Nanobody design against a clostridial phosphate transport regulator

The target is a phosphate transport regulator from Clostridia: MARKGENEYFTLFVKMSEVALRTHKMLTEILTDFEPDKLSEQLERLHELESEGDRHTHELMKRVAKDFVTPIERDDIIALGRELDDITDNIEDILIKIYMYNIKSITPEAMDILKVVGQCCEKVNNLVVEFPNFRRSDSIMKDIVEINHLEELGDDLYIQAFRSLYAKGGDPLEVIAWSEVYRQLEKCCDTCEHAADVVECVIVKNT

The starting binder is a nanobody, numbered sequentially along its chain: QVQLQESGGGLVQAGGSLRLSCAASGNTRLVRVVGWYRQAPGKEREFVAAISRPGYPSYADSVKGRFTISRDNAKNTVYLQMNSLKPEDTAVYYCASYLLEYWGQGTQVTVSS

In silico complex, binder last:
């Protein structure tokens, strides 16, 4: 069992990454069968997941402030916790922006980027699951490399979506709205890469 | 595909300061975590400091409080500010992108008593 207090930190990281996965799954379902008149209700459902993630983050921060001994440096715990929490927040912000900008239909480009976001979240989850074994594990470095590739793919898809948006033209308000949503989608991939970077720094320092 | 070039080394008296730079060129999108390492004559290369892309620093115990790592992503440059230098800091300093195994050629830092 995760007994000696140290496993609680790694357990919290896993819980936080799992909330991100569930948030991504719910957002994908919402956007796949998109019903604009239900957005306010759907935002409430997604926010409940974000609140669950916040409770894990709060517990992590309480423990790091209180515990005399930690399994890795406190600054690293705080940095990783912030990046993991931001993944969930940034996924929720996609739907918040869709609501705020009164978007009525979802582009296929958005769904393509969202799929890559999901793949990033899966690899971050794999990464944090293996994180307690970082001194011995080869799989962590492979996951970090794959997250980097996925972020690169997400960035490429974002650039293509942005160019397509401006090539089609049309209503400037719709162009502004979709510009912001595409930026938020790309930011989710970027945040996953930032979490992987923190893990890489921990490995570099301890090897 | 990625080249890293150190600069800013030199001779300094104990207690003095130096600022090292690591400039990345080529496919700089591949440069994420950048580390500083050092190698004194007859010793193995050792970790000094590293910084992530969002700016989270890490330090070896021997340099904490004296060295500060920072980065300017717009310039693709990582800096190591070295204060309160000691003779034991004398070494060739290398910057590296650890995951991609790219290394600079090194810059000599010599701290005299």
């Amino acid at each position: 069992m995760a007994r000696k207090g140290e496993n609680e930190y790694f357990t919290l990281f896993v819980k936080m990454s799992e909330v991100a996965l569930r948030t991504h799954k719910m957002l994908t379902e919402i956007l796949t069968d998109f019903e604009p008149d239900k957005l306010s209700e759907q935002l409430e459902r997604l926010h409940e997941l974000e609140s669950e993630g916040d409770r894990h983050t709060h517990e992590l921060m309480k423990r790091v402030a209180k515990d005399f001994v930690t399994p890795i440096e406190r600054d690293d715990i705080i940095a990783l916790g912030r990046e993991l929490d931001d993944i969930t927040d940034n996924i929720e912000d996609i739907l918040i922006k869709i609501y705020m900008y009164n978007i009525k239909s979802i582009t296929p480009e958005a769904m393509d980027i969202l799929k890559v976001v999901g793949q990033c979240c899966e690899k971050v989850n794999n990464l944090v699951v293996e994180f307690p074994n970082f001194r011995r594990s080869d799989s962590i470095m492979k996951d970090i490399v794959e997250i980097n590739h996925l972020e690169e793919l997400g960035d490429d898809l974002y650039i293509q979506a942005f160019r397509s948006l401006y090539a089609k033209g049309g209503d400037p308000l719709e162009v502004i709205a979709w510009s912001e949503v595409y930026r938020q989608l790309e930011k989710c991939c970027d945040t996953c890469e930032h979490a992987a970077d923190v893990v890489e720094c921990v490995i570099v320092k301890n090897t | 595909q990625v080249q890293l070039q150190e600069s800013g080394g030199g001779l300094v008296q104990a207690g003095g300061s130096l600022r090292l730079s690591c400039a990345a060129s080529g496919n700089t999108r591949l440069v994420r975590v950048v580390g500083w390492y050092r190698q004194a004559p007859g010793k193995e290369r050792e970790f000094v400091a590293a910084i992530s892309r969002p700016g989270y620093p890490s330090y070896a115990d021997s340099v904490k409080g004296r060295f500060t790592i920072s980065r300017d992503n717009a310039k693709n440059t990582v800096y190591l500010q070295m204060n309160s230098l000691k003779p034991e800091d004398t070494a060739v300093y290398y910057c590296a992108s650890y995951l991609l195994e790219y290394w600079g050629q090194g810059t000599q830092v010599t701290v005299s008593s």

All structures and binding outcomes here are predicted by a model, and none is measured in an assay.

1. For predicted binding, is L to R at position 30, in the binder's CDR1, an upgrade or a downgrade? An upgrade, and it is kept. L30 only grazes the target's E152, whereas R30 forms a salt bridge with it. That charge pairing probably outweighs the loss of binder R32's packing on target N148 and binder R53's salt bridge with target E193.

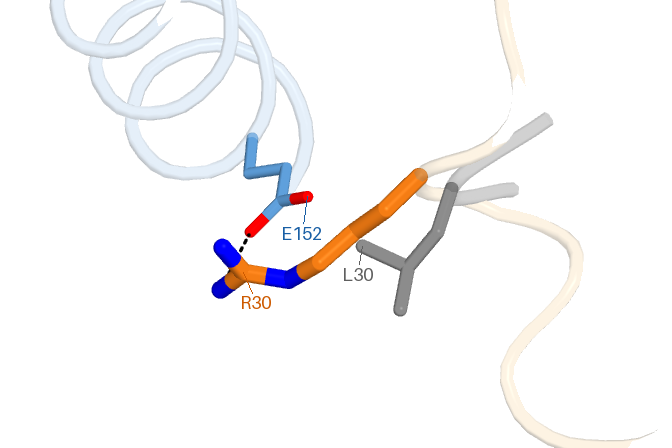
L to R at position 30 near E152, with the old side chain gray, the new one orange and target residues blue. The close-ups each come from a single predicted structure, whose polar contacts are dashed; the text goes by what most predictions agree on, which may be fewer bonds.

2. Is binding predicted to fall with R to N at position 32 (CDR1), S to H at 52 (CDR2) and L to H at 99 (CDR3)? Yes, sharply, so all are discarded. Originally, R32 makes salt bridges with target E193 and D197, S52 rests against D197, and L99 against M141, V145 and E200. The variant cannot be docked reliably, and no single change can be blamed.

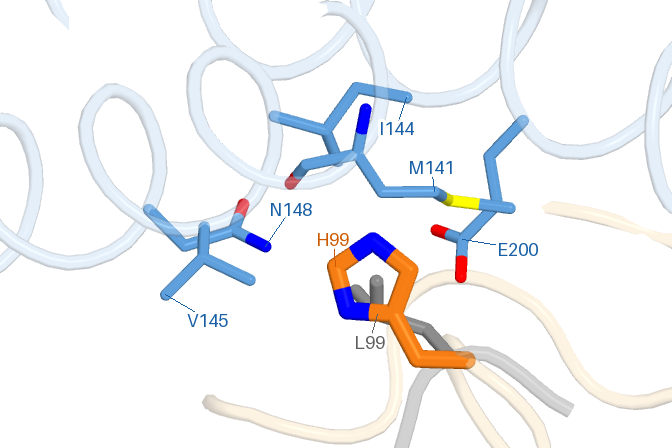
L to H at position 99, with target M141, V145 and E200.

3. Does S to N at position 58, in CDR2, make a better or a worse binder in the model? A worse one, so S58 stays. N58 still touches target K205 and adds a hydrogen bond to D76, while binder Y59's backbone bonds to K205. Binder R29, however, stops packing on target E152. These mostly favorable shifts do not clearly explain the decline.

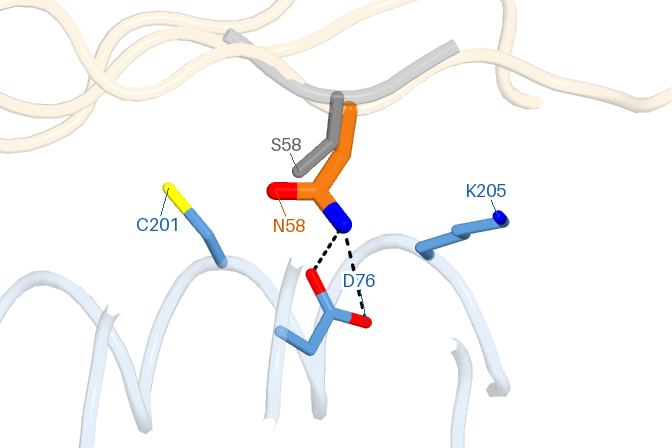
S to N at position 58, with target D76, C201 and K205.

4. Do S to N at position 52, P to R at 54 (CDR2) and E to G at 101 (CDR3) add up to a predicted upgrade or downgrade? A large downgrade, and none is kept. N52 still meets target D197, R54 keeps the contact with H194 while adding a hydrogen bond there and a salt bridge with E83, and position 101 makes no lasting contact either way. Binder Y56 slips off target C201. Losing proline's rigidity might hurt, but the changes cannot be separated.

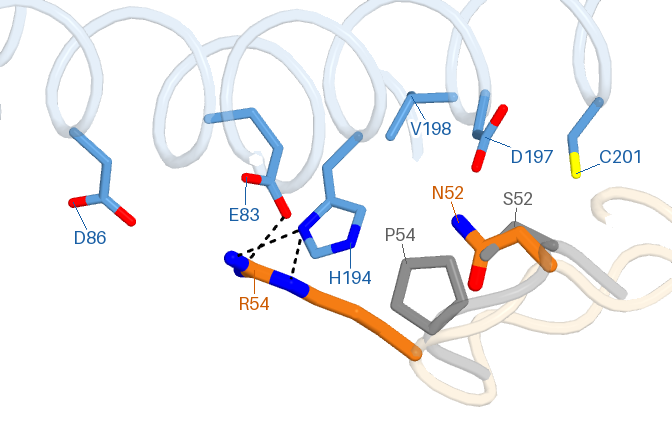
P to R at position 54 and S to N at 52, with target E83, H194 and D197.

5. Would you expect poorer binding from R to E at position 32, S to I at 52 and Y to N at 59 (CDR2)? The model predicts far poorer binding, and the set is dropped. No dependable docking emerges. E32 would put a negative charge where arginine pairs with the target's acidic E193 and D197, a plausible cause, though the other changes may contribute.

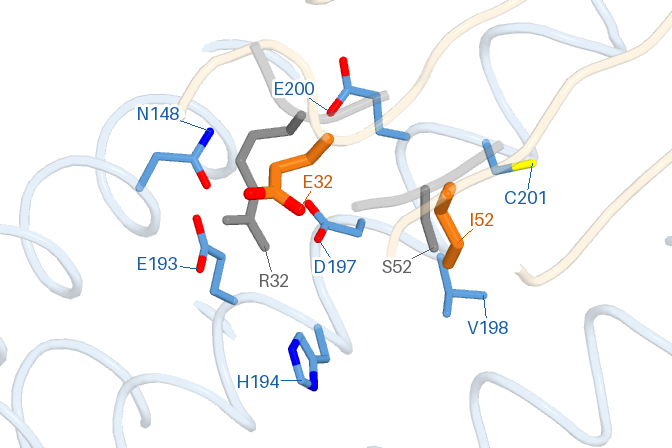
R to E at position 32 and S to I at 52, with target E193 and D197.

6. How does Y to W at position 56, in CDR2, affect predicted binding? It makes it much worse, so Y56 remains. Tyrosine hydrogen-bonds to target D76 and the backbone of D75 and D76, and lies against D76, A79 and C201. Tryptophan merely rests on D75 and A79. Its larger ring apparently cannot place a hydrogen-bond donor where this site needs one.

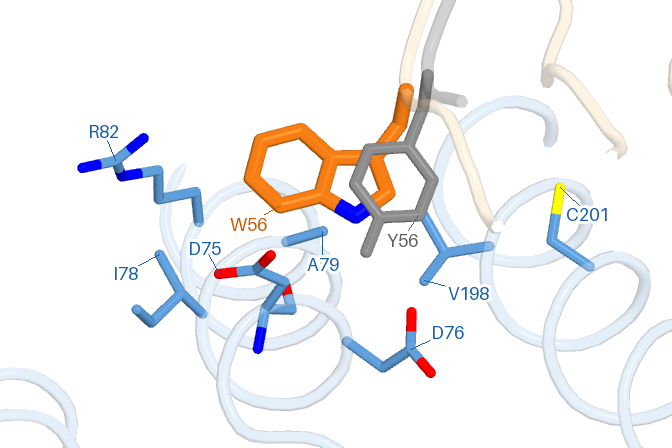
Y to W at position 56, with target D75, D76, A79 and C201.

7. Is Y to R at position 56 a modelled upgrade or downgrade? Neither; it is a sideways move and is not adopted. R56 bonds to the backbone of target D75, packs on D76 and A79, and forms a salt bridge with D76. Set beside tryptophan, this suggests that reaching those polar groups matters more than having an aromatic ring.

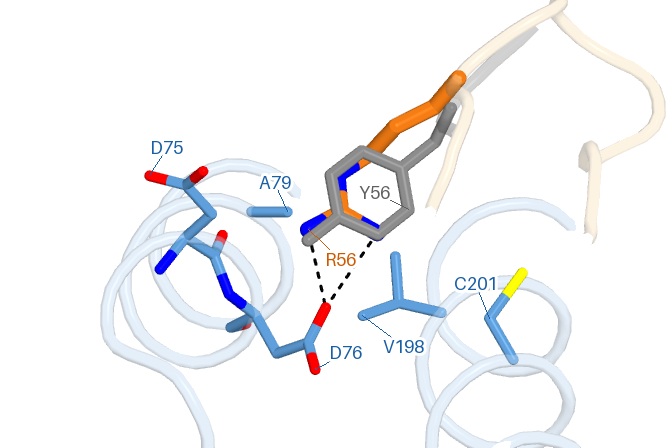
Y to R at position 56, with target D75, D76 and A79.

8. Does R to I at position 29, in CDR1, bind more weakly than the best design so far in the prediction? Yes, by a wide margin, so R29 is retained. Arginine lies along target E152 and makes a salt bridge with D155, while isoleucine hardly reaches E152. A short, nonpolar side chain seems ill suited to this acidic patch.

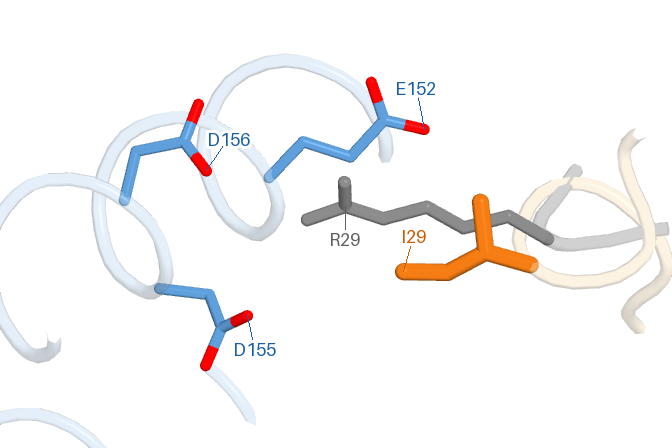
R to I at position 29, with target E152 and D155.

9. Do R to Q at position 32, S to G at 52 and R to D at 53 (CDR2) yield a better or a worse predicted binder? A far worse one, which is set aside. Q32 has no salt bridges with target E193 and D197, and G52 only brushes D197 and C201. D53 gains a backbone hydrogen bond to D197 but brings like charges together. Together the changes probably spoil the charge match.

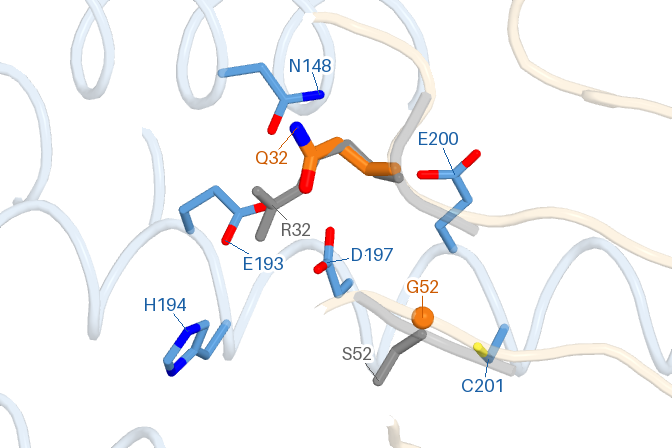
R to Q at position 32 and S to G at 52, with target E193, D197 and C201.

10. Are V to I at position 34 (CDR1), S to N at 58 and Y to K at 98 (CDR3) together a computed upgrade or downgrade? An upgrade, and all three carry forward. Position 34 has no regular target contact before or after. N58 trades packing on target K205 for a hydrogen bond to D76. K98 leaves M141, stays on V204 and bonds to the backbone of T207. Binder R29 adds a salt bridge with target E152, and binder R30 engages target H149. N58 alone did worse in step 3, so the gain belongs to the combination.

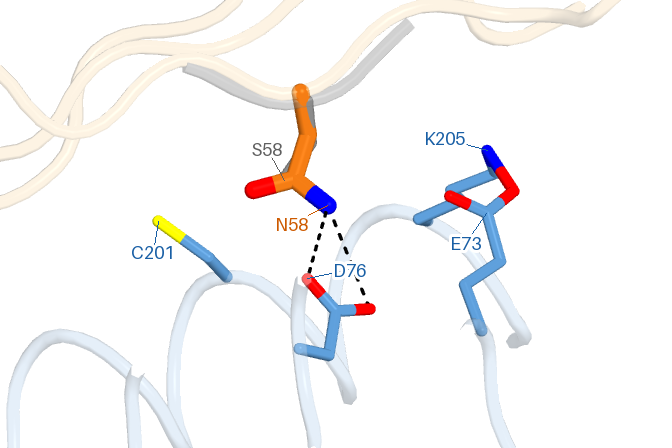
S to N at position 58, with target D76 and K205.

11. Does the model expect R to Y at position 29 to weaken binding? Yes, and the arginine stays. Y29 still packs on target E152 but loses the salt bridges with E152 and D155, and binder R30 lets go of target H149. As with isoleucine, the missing positive charge is the likely cost; the retained packing may explain why this drop is smaller.

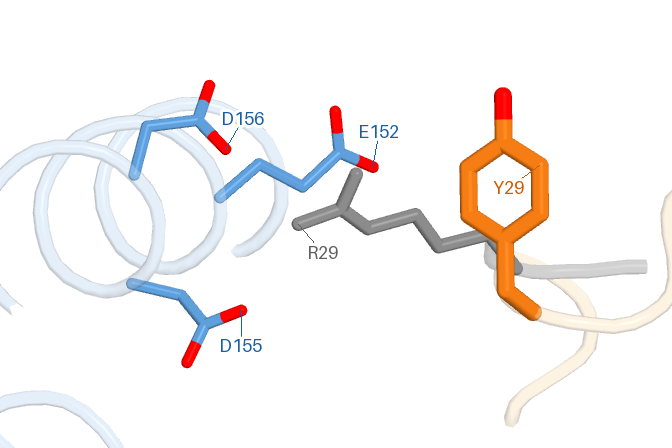
R to Y at position 29, with target E152 and D155.

12. What is the predicted effect of R to L at position 32, Y to M at 59 and L to V at 99? A much worse binder, so nothing is kept. The model finds no convincing placement. Leucine cannot reproduce R32's salt bridges, and valine has less reach than L99 toward target M141, I144 and E200. Either could matter, as could replacing Y59.

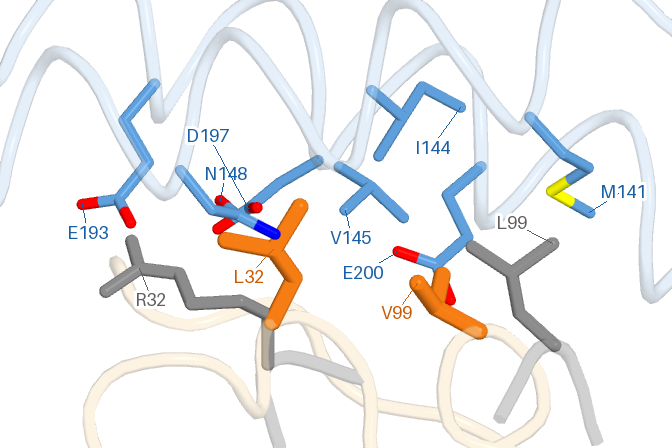
R to L at position 32 and L to V at 99, with target M141, I144, E193, D197 and E200.

13. Is A to G at position 50, in CDR2, an upgrade or a downgrade for modelled binding? A downgrade, so A50 remains. Alanine's light touch on target V204 disappears, and binder N58 shifts from target D76 to C201 and K205. So small a lost contact explains little; glycine's flexibility may loosen the base of the loop.

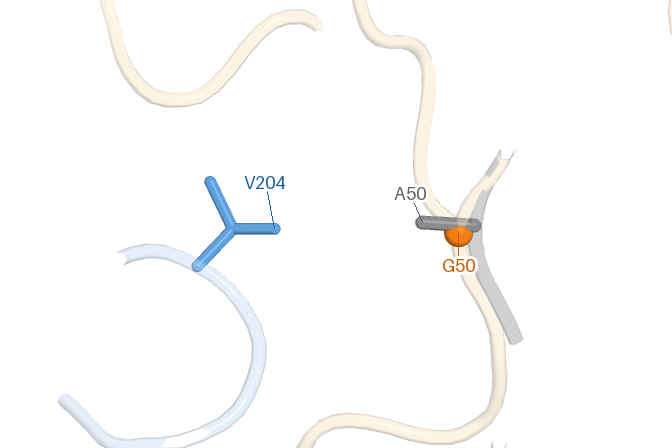
A to G at position 50, with target V204.

14. Is P to A at position 57, in CDR2, predicted to bind more poorly than the best design so far? No, more strongly, and it is adopted. Neither residue holds a target contact. Neighboring binder N58 leaves target D76, bonds to the backbone of C201, and packs on C201 and K205. Removing proline may let the loop settle, but a similar N58 shift accompanied the decline in step 13, so that shift alone is no explanation.

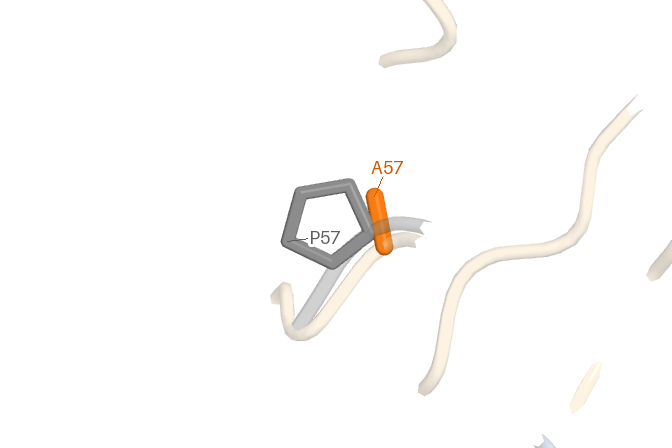
P to A at position 57, with no target residue close enough to draw.

15. Does Y to Q at position 59 make the predicted binder better or worse? Neither; it stays comparable, and Y59 is kept. The hydrogen bond to target K205 comes from the binder's backbone and survives, although binder N58 loses its packing on target C201. The side chain here seems to matter little.

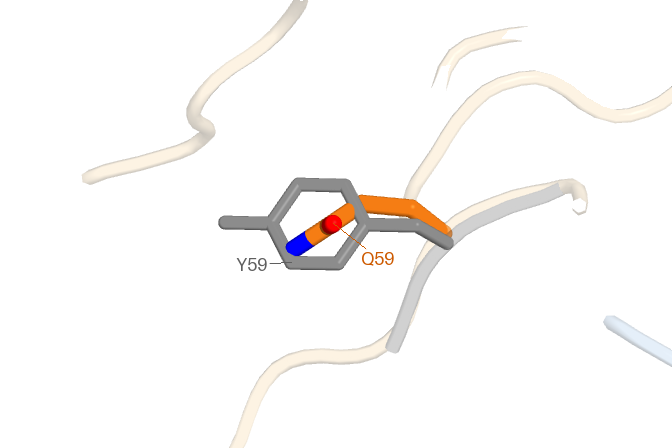
Y to Q at position 59, with no target residue close enough to draw.

16. Does V to F at position 33, in CDR1, count as a predicted upgrade or downgrade? A severe downgrade, and V33 stays. Valine sits against target E200 and C201, whereas the phenylalanine variant has no reliable docking. The ring is probably too bulky for the space against this helix.

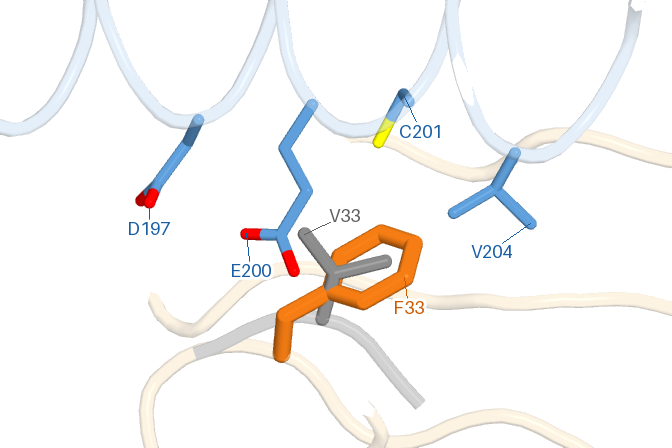
V to F at position 33, with target E200 and C201.

17. Should R to H at position 30 be expected to lower binding? No, predicted binding is comparable, and R30 is retained. H30 replaces the salt bridge with target E152 by a hydrogen bond and packs on N148, H149 and E152. Given leucine's poorer showing, a polar link to E152 appears useful, even without a full positive charge.

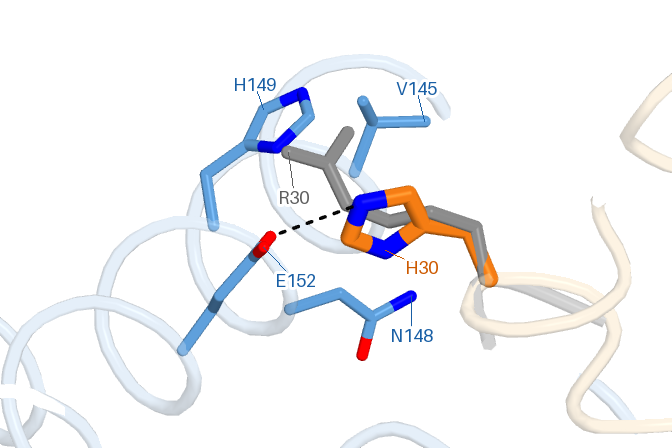
R to H at position 30, with target N148, H149 and E152.

18. Do S to H at position 52, Y to L at 56 and Y to Q at 59 give a better or a worse binder in the model? A far worse one, which is rejected. H52 adds a hydrogen bond to target D197, but L56 loses the bonds to D75 and D76 and touches only V198. Binder P54, N58 and Q59 detach from target H194, C201 and K205, respectively. Q59 was tolerated alone, and step 6 makes L56 a likely culprit, though H52 may share the blame.

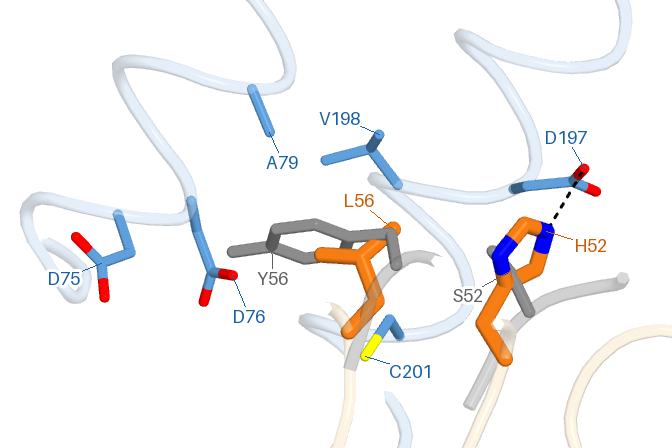
Y to L at position 56 and S to H at 52, with target D75, D76, D197 and V198.

The best design overall comes from step 14 and carries R30, I34, A57, N58 and K98. It is predicted to bind far better than the starting nanobody, with a confidently modelled interface.

Its sequence is: QVQLQESGGGLVQAGGSLRLSCAASGNTRRVRVIGWYRQAPGKEREFVAAISRPGYANYADSVKGRFTISRDNAKNTVYLQMNSLKPEDTAVYYCASKLLEYWGQGTQVTVSS

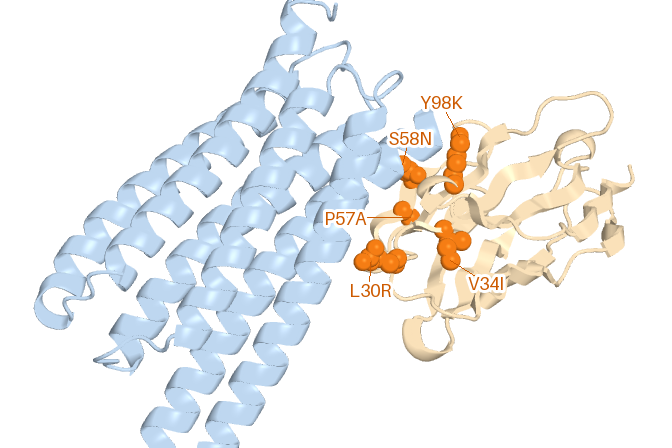
The final complex, with the target pale blue, the binder pale orange and side chains that differ from the start as orange spheres.

What does this target want from a binder? The predictions favor positive and polar side chains facing its acidic helices: arginine at binder position 29 for target E152 and D155, and arginine or histidine at 30 for E152 and H149. Arginine at 32 pairs with target E193 and D197; every variant lacking it fares much worse, though always with other changes present. Position 56 does best with tyrosine or arginine, able to bond to target D75 and D76.

The model also favors a compact valine at binder position 33 and alanine at 50 and 57. Binder S52, P54 and L99 supply packing, and N58 and K98 bond to the target's backbone, but their individual benefit is unproven. The predictions argue against removing the charge at 29, adding bulk at 33, placing glycine at 50, or giving up the hydrogen bonds at 56.